# Shaping a minibinder for an HxlR-type helix-turn-helix protein

The target, an HTH hxlR-type domain-containing protein from Pseudomonadota: MKRSATGCSVEEAMRLLGGRWRLLVVSYLLDGPKRFNDLRRDIPGISQRMLTLDLRSLEQVGLVQRTVFAEVPVKVEYQLTEDGQRLRPIVEIMRDFGLWLKTRPERETGRRLIAAVEEGAGNGVPRNV

The starting minibinder, 63 residues long: SAYEAYERTLDELGRAFARRHGLDPDDREVKADFEDRAGAFLVLQSDSDAEDLAAFRRYLERQ

Co-folded model of the target and the binder:
Amino acid sequence: MKRSATGCSVEEAMRLLGGRWRLLVVSYLLDGPKRFNDLRRDIPGISQRMLTLDLRSLEQVGLVQRTVFAEVPVKVEYQLTEDGQRLRPIVEIMRDFGLWLKTRPERETGRRLIAAVEEGAGNGVPRNV
Amino acid sequence: SAYEAYERTLDELGRAFARRHGLDPDDREVKADFEDRAGAFLVLQSDSDAEDLAAFRRYLERQ
């Protein structure tokens, strides 16, 4: 069940994509179908439980689908749905921002970015309703 | 922690499963195949951790 406390579309997106691993799981699925263990290998540090919960959540909201192949042992693959493919530009933007963070002059840029955010701490006055 | 208990239970289940089938429980491919089997089963569940793991144990006993 999905709820938005503010009606804000950013909040709605974060409810689907929040957490340390969920968007990262999506990013590897942009490369094509993956088995569970493939994703475990792609994401060092993700636990079996966390990956299970993330895949369950992504499937429940229709961003990921699973395919069962009748083999011995049975093979299951996960892939992005058409709706899930809409996340590609978001992943690309996140990757680009992460690269910028890693390459900025750490002493100054980090402090200036933080200071600029704090100076605009009004957060842009939200429209009151 | 609840995460540690969950992971420990899965490790125990995987080792028991490997031994029952004559496989080396420390072999990387044996572990990888078990992780795939566990993921395939557990993603479909929606109960508590304990209930989901108990269901998986019963499933493994039939394999």
């Amino acid at each position: 069940m999905k709820r938005s406390a503010t009606g804000c579309s950013v909040e709605e997106a974060m409810r689907l994509l929040g957490g340390r691993w969920r968007l990262l799981v999506v990013s590897y699925l942009l490369d094509g179908p993956k088995r569970f263990n493939d994703l475990r290998r792609d994401i060092p540090g993700i636990s079996q439980r966390m990956l299970t919960l993330d895949l369950r959540s992504l499937e429940q909201v229709g961003l990921v689908q699973r395919t069962v192949f009748a083999e011995v042992p049975v093979k299951v693959e996960y892939q992005l749905t058409e709706d899930g493919q809409r996340l590609r530009p978001i992943v690309e933007i996140m990757r680009d921002f992460g690269l910028w963070l890693k390459t900025r002059p750490e002493r100054e840029t980090g402090r200036r970015l933080i200071a600029a955010v704090e100076e605009g701490a009004g957060n842009g006055v939200p429209r009151n309703v | 922690s609840a995460y540690e208990a969950y992971e420990r239970t899965l490790d125990e289940l995987g080792r028991a499963f490997a031994r029952r089938h004559g496989l080396d429980p420390d072999d990387r491919e044996v572990k990888a195949d078990f992780e795939d089997r566990a993921g395939a089963f557990l993603v479909l569940q929606s109960d508590s951790d304990a209930e989901d793991l108990a269901a998986f144990r019963r499933y493994l006993e039939r394999q």

The site on the target is rich in arginine. Its helices supply R40, R49 and R56, polar N37, Q48 and T52, and hydrophobic F36 and L55. Strands add R66, V76 and Y78, and loops add R35, S47 and P73. The binder meets this surface with three helices.

All structures and shifts in binding described here come from computation, with no laboratory measurement. Each variant is made from and compared with the working design, the highest-ranked sequence up to that point.

## 1. What does D36->N do in the binder's helix 2?

Predicted affinity rises sharply, and the variant becomes the working design. D36 forms a salt bridge with target R35 and a hydrogen bond to the backbone of target N37. Asparagine gives up the bridge but still rests against both residues, and it bonds to the target backbone at F36 as well as N37. An amide can donate hydrogen bonds as well as accept them, which probably suits this stretch of backbone.

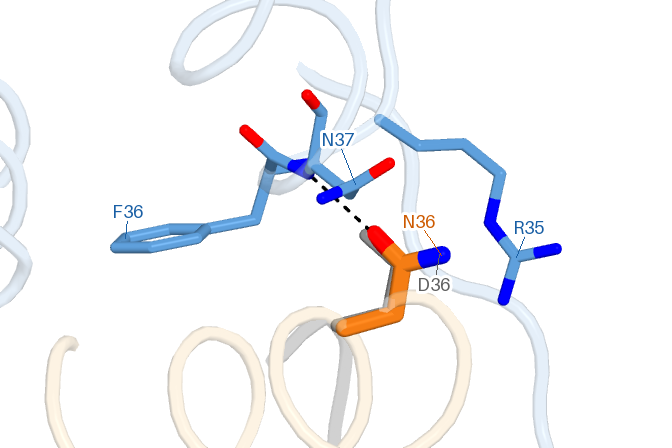
D36->N, with the old side chain in gray, the new one in orange, and target R35, F36 and N37 in blue. Each close-up shows one of several predicted models, with close polar atoms joined by dashes; a bond that most other predictions lack is treated as absent in the text.

## 2. How does Y3->D fare in helix 1?

It ranks higher and is carried forward. In the working design, Y3 only grazes target R49. Aspartate forms a salt bridge with that arginine and a hydrogen bond to target S47, a likely source of the gain. Binder E7 also shifts, gaining a salt bridge to target R40 while losing contact with target S47 and the R49 backbone.

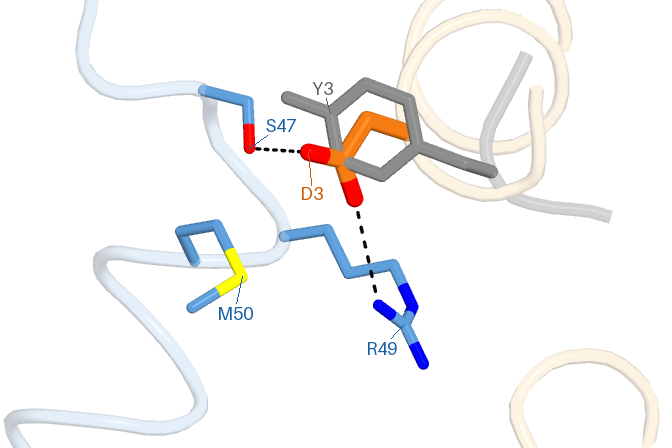
Y3->D beside target S47, R49 and M50.

## 3. What follows from L42->G in helix 2?

The variant ranks far lower, so leucine stays. The L42 backbone hydrogen-bonds to target R56, whereas glycine holds no lasting contact. Neighboring V43 also loses its backbone bond to R56 and its contact with target L55. Glycine's flexibility may loosen the end of the helix that positions these groups.

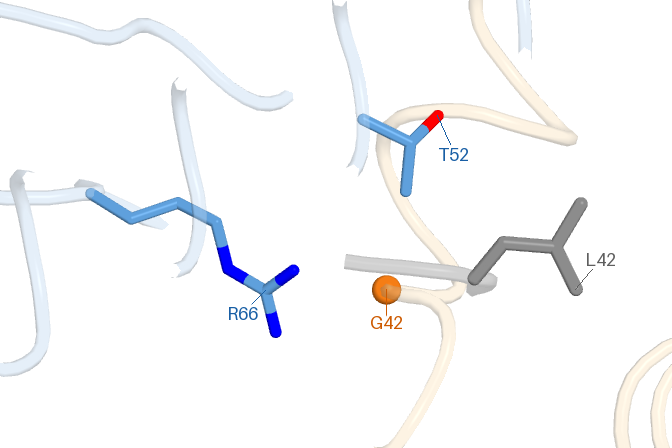
L42->G with target T52 and R66.

## 4. Does Q45->E matter in the loop after helix 2?

Predicted affinity falls, and the change is dropped. Q45 bonds through its backbone to target R56, while glutamate merely brushes that residue. The lost bond may account for the decline, though the contacts do not show why an acid fails to pair with the nearby arginine.

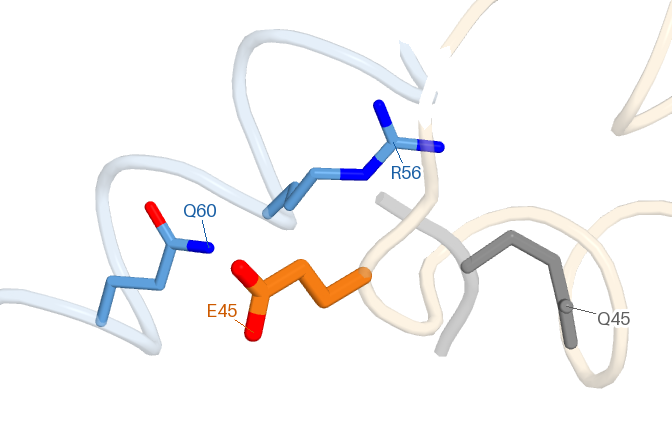
Q45->E near target R56 and Q60.

## 5. What comes of A2->L at the start of helix 1?

The ranking is essentially unchanged, and alanine remains. Both side chains lie against target R49, and the larger leucine finds no additional partner.

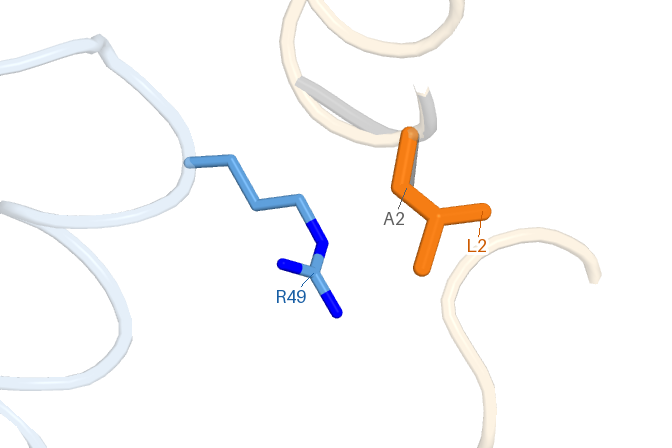
A2->L next to target R49.

## 6. How does D49->W in helix 3 compare?

It is far inferior by the score and is set aside. Binder D49 forms a salt bridge with target R49. Tryptophan still lies against that arginine and reaches target L53, but it cannot pair charges, and binder D3 loses its hydrogen bond to target S47. The added hydrophobic contact appears to be a poor exchange for these polar links.

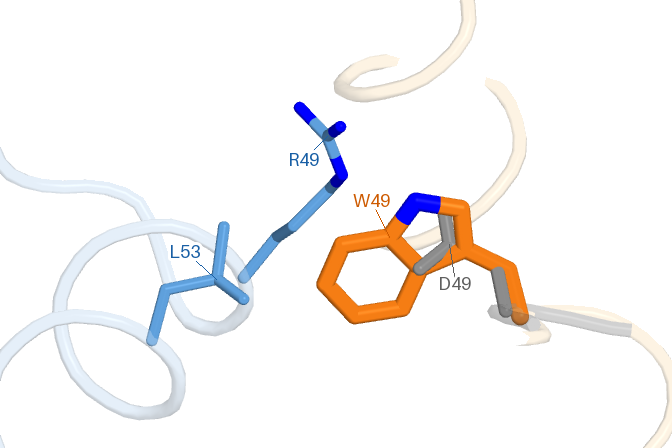
D49->W with target R49 and L53.

## 7. What happens with N36->E/L42->Q/D52->F across helices 2 and 3?

Predicted affinity falls steeply, and none of the changes is kept. In the working design, N36 bonds to the target backbone at F36 and N37, while target R56 is held by the L42 backbone and a salt bridge from D52. The variant cannot be placed reliably on the target, so its contacts are unknown, and no single change can take the blame.

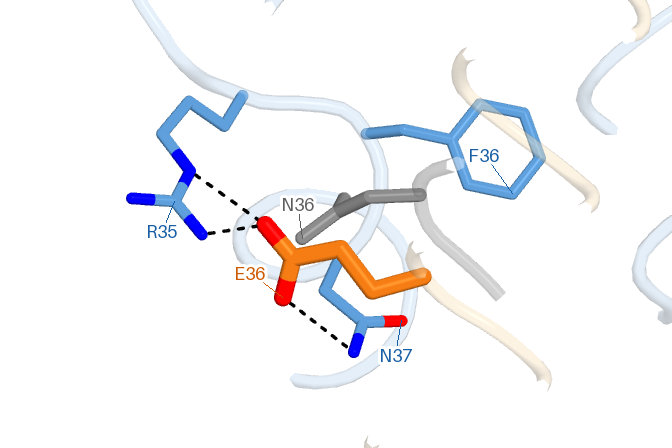
N36->E beside target R35, F36 and N37.

## 8. What is the effect of N36->Y alone?

This variant ranks far lower, and asparagine stays. The compact N36 amide bonds to the backbone of target F36 and N37. A bulky ring may be unable to reproduce that fit, but the variant has no dependable modelled position from which to check.

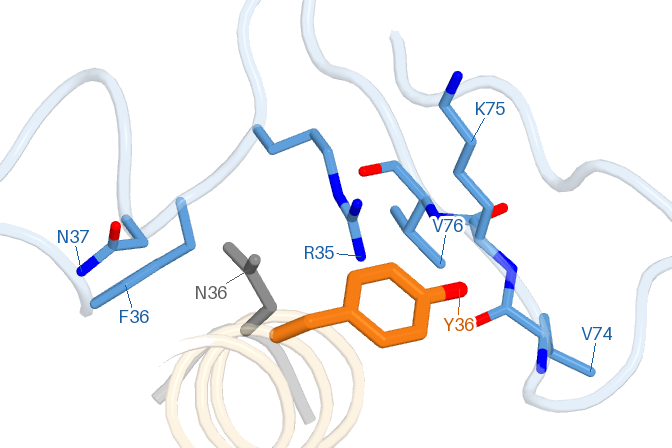
N36->Y laid onto the earlier design's pose, near target R35, F36, N37, V74, K75 and V76.

## 9. Where does L42->F rank?

It ranks far lower than the working design and is discarded. Phenylalanine retains the backbone bond to target R56 and adds contact with target T52, yet binder D3 loses its hold on target S47. With glycine also faring poorly, leucine's size and shape may help seat the binder as a whole.

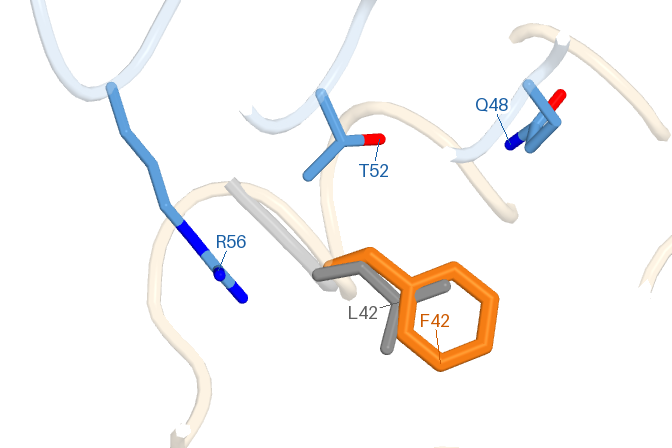
L42->F among target Q48, T52 and R56.

## 10. What does Q45->R do in the loop?

Predicted affinity holds about level, so glutamine is retained. Either residue bonds to target R56 through its backbone, which may be why a positive side chain is tolerated so near an arginine.

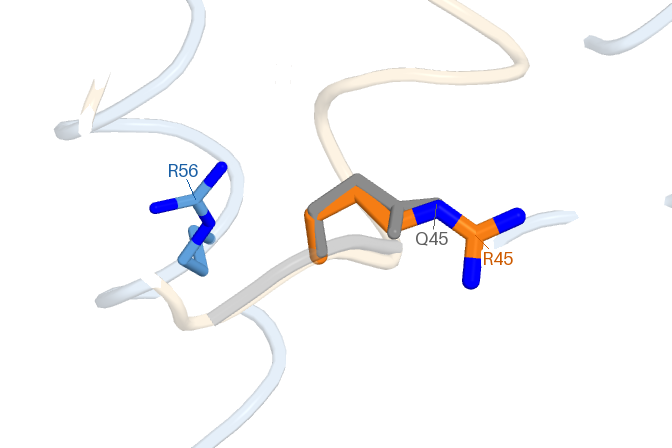
Q45->R beside target R56.

## 11. How does G39->M/V43->A/Q45->D fare in helix 2 and the loop?

By the score it is far inferior, and the working design stands. Before the changes, G39 lightly touches target F36 and Y78, V43 nestles among target F36, T52, L55, R56 and Y78, and the Q45 backbone bonds to R56. The variant's placement is too uncertain to give new contacts. Methionine could crowd the patch, alanine could underfill it, and aspartate could disturb the loop, but these possibilities cannot be separated.

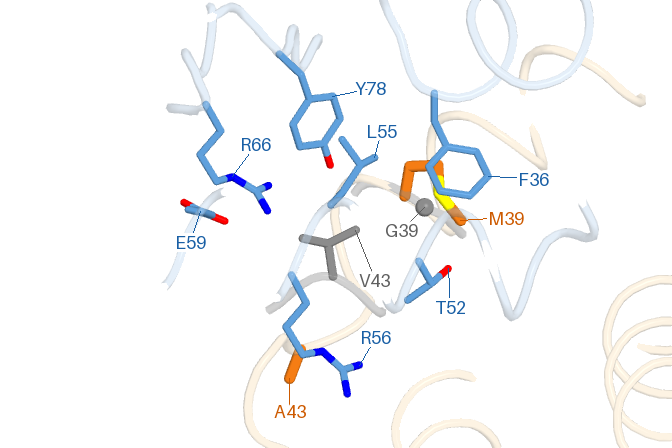
V43->A and G39->M laid onto the earlier design's pose, with target residues including F36, T52, L55, R56 and Y78.

## 12. What results from E7->Q/L44->A/D47->G?

Predicted affinity rises, and all three changes enter the working design. In helix 1, E7 forms a salt bridge with target R40 and bonds to the backbone of target Q48; glutamine instead bonds to the Q48 side chain. In helix 2, alanine gives up most of leucine's contact with target R66. Loop position 47 only skims target R56 before and after. The gain belongs to the set, and the contacts do not clearly explain it.

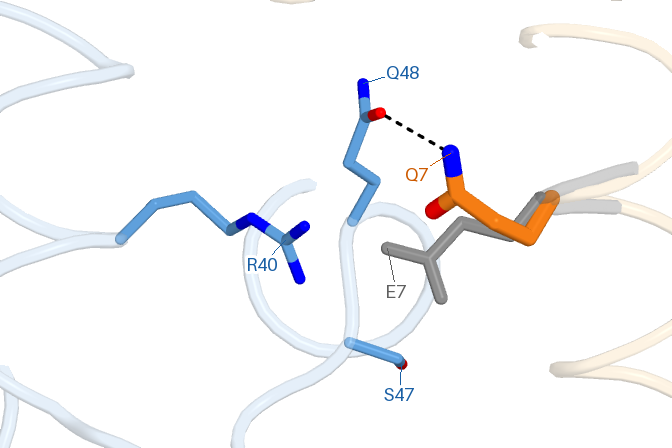
E7->Q with target R40, S47 and Q48.

## 13. How does Q45->R behave in this new background?

It again ranks about the same and is not adopted. The backbone bond to target R56 persists with arginine as with glutamine, and the new side chain adds no contact.

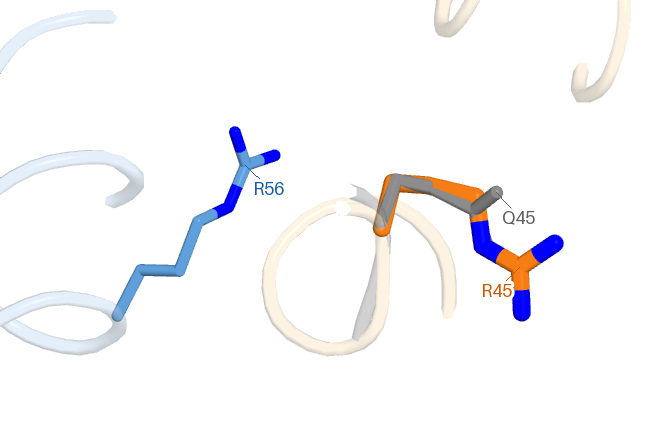
Q45->R and target R56.

## 14. And what of N36->Y in this background?

The variant ranks lower, so N36 remains. Tyrosine reaches target K75 and bonds to the backbone of target V74 and V76, but gives up asparagine's bonds to the F36 and N37 backbone. Meanwhile, binder Q7 loses target Q48, and binder A2 loses target R49. Accommodating the ring seems to come at the expense of helix 1.

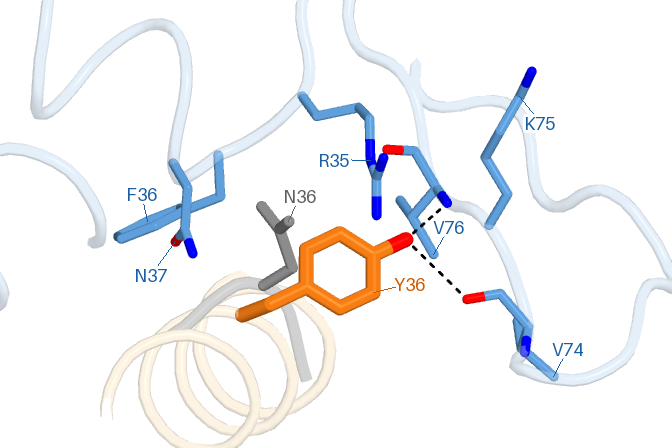
N36->Y amid target R35, F36, N37, V74, K75 and V76.

## 15. Does A2->E alter the ranking?

It makes no appreciable difference, and alanine is kept. Glutamate preserves the contact with target R49 and adds a salt bridge. That arginine already pairs with binder D3 and D49, so another acid may have little to offer.

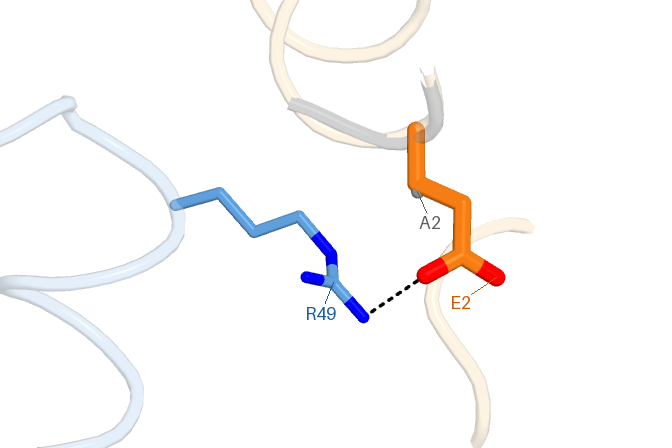
A2->E beside target R49.

## 16. What does E35->Q/V43->W/G47->E bring to helix 2 and the loop?

It brings a large fall in predicted affinity and is not carried forward. At binder position 35, the salt bridge to target R40 becomes a hydrogen bond, and contact with target F36 and Q48 disappears. Tryptophan reaches target E59 and R66 but loses valine's contact with target F36 and T52, while E47 finds no stable partner. Binder A2 and D3 also lose packing against the target. Lost charge pairing and crowding are both plausible causes, though neither is tested alone.

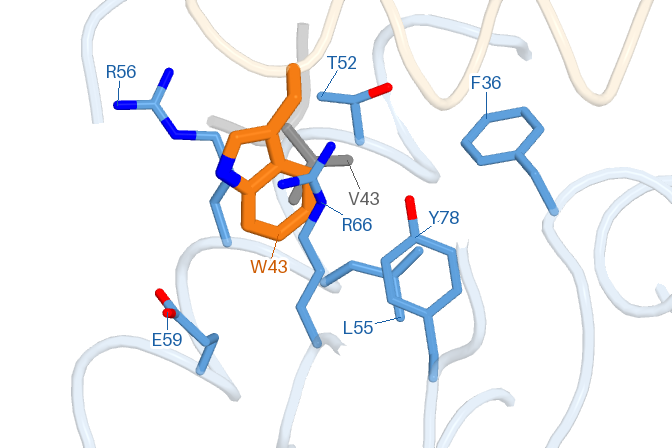
V43->W with target F36, T52, L55, R56, E59, R66 and Y78.

## 17. How does A38->Y in helix 2 compare?

It is inferior by the score, so alanine stays. A38 hardly reaches target Q48, whereas tyrosine lies against target F36 and Q48 and hydrogen-bonds to target T52 and the Q48 backbone. However, binder A2 and D3 lose packing against target R49, and D3 also against target S47. The local gains may be outweighed by a poorer fit of helix 1.

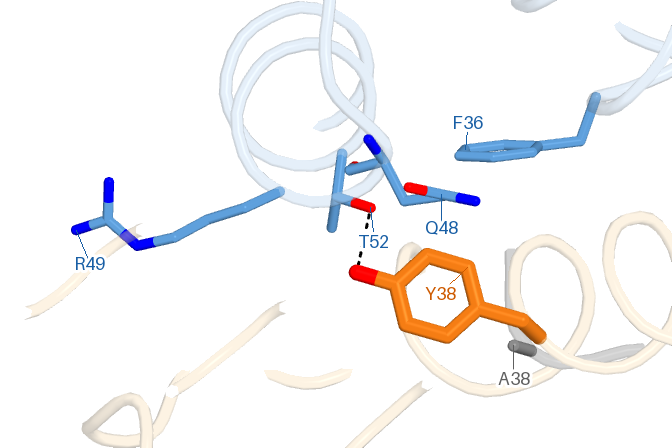
A38->Y among target F36, Q48, R49 and T52.

## 18. What happens with R37->L in helix 2?

Predicted affinity scarcely moves, and arginine remains. Binder R37 makes only glancing contact with target P73, and leucine has no consistent partner, suggesting that this position contributes little to the interface.

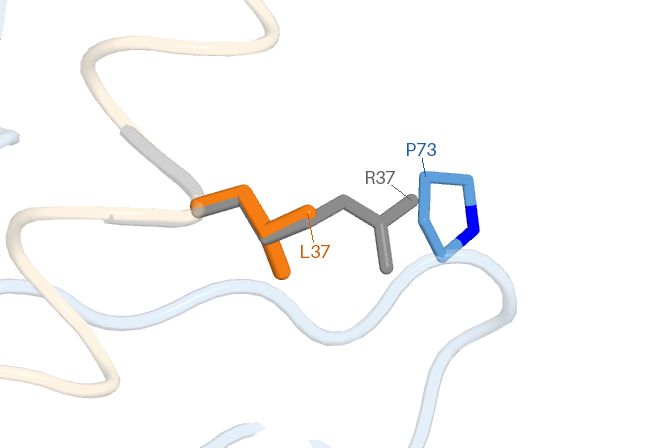
R37->L near target P73.

## 19. What is the effect of S46->G in the loop?

The variant is roughly tied with the working design, which keeps serine. Both residues sit at the fringe of target R56, so there seems to be little contact to lose.

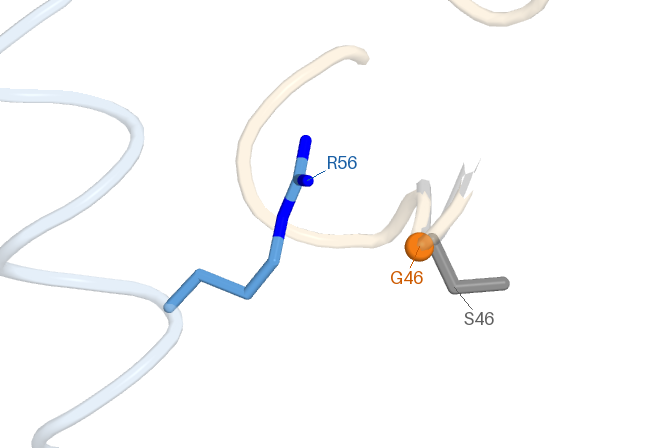
S46->G near target R56.

## What this target wants from a binder

The best design overall is variant 12, which carries Y3->D/E7->Q/D36->N/L44->A/D47->G. It ranks far higher than the start, and its interface is predicted with confidence.

Its sequence: SADEAYQRTLDELGRAFARRHGLDPDDREVKADFENRAGAFLVAQSGSDAEDLAAFRRYLERQ

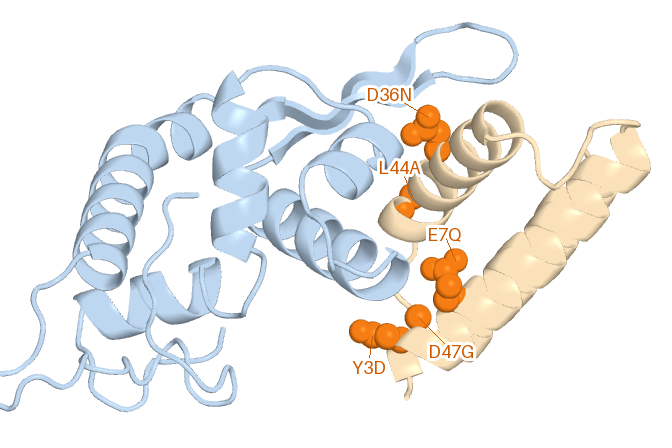
The whole final complex, with the target in pale blue, the binder in pale orange, and side chains that differ from the start as orange spheres.

The predictions favor acids at particular places on this arginine-rich site: binder D3 and D49 against target R49, E35 against target R40, and D52 against target R56. Single changes support D3 and D49, while E35 and D52 are altered only in combinations. More negative charge is not favored everywhere, since glutamate adds nothing at position 2 and lowers the ranking at 45. At position 36, the preference is for neutral asparagine, which bonds to the target backbone.

For packing, the predictions favor modest side chains. Binder V43 fits among target F36, T52, L55 and Y78, A40 meets target V76, and leucine is preferred to glycine or phenylalanine at 42. The binder backbone at 42, 43 and 45 holds target R56. On helix 1, Y6 rests against target R49, while Q7 and L10 meet target Q48.

The predictions argue against large aromatic residues at binder positions 36, 38, 42 and 49, and possibly 43. Wherever their contacts can be modelled, these rings gain local partners while helix 1 loses some of its own, so a new contact is best judged by what happens across the whole interface.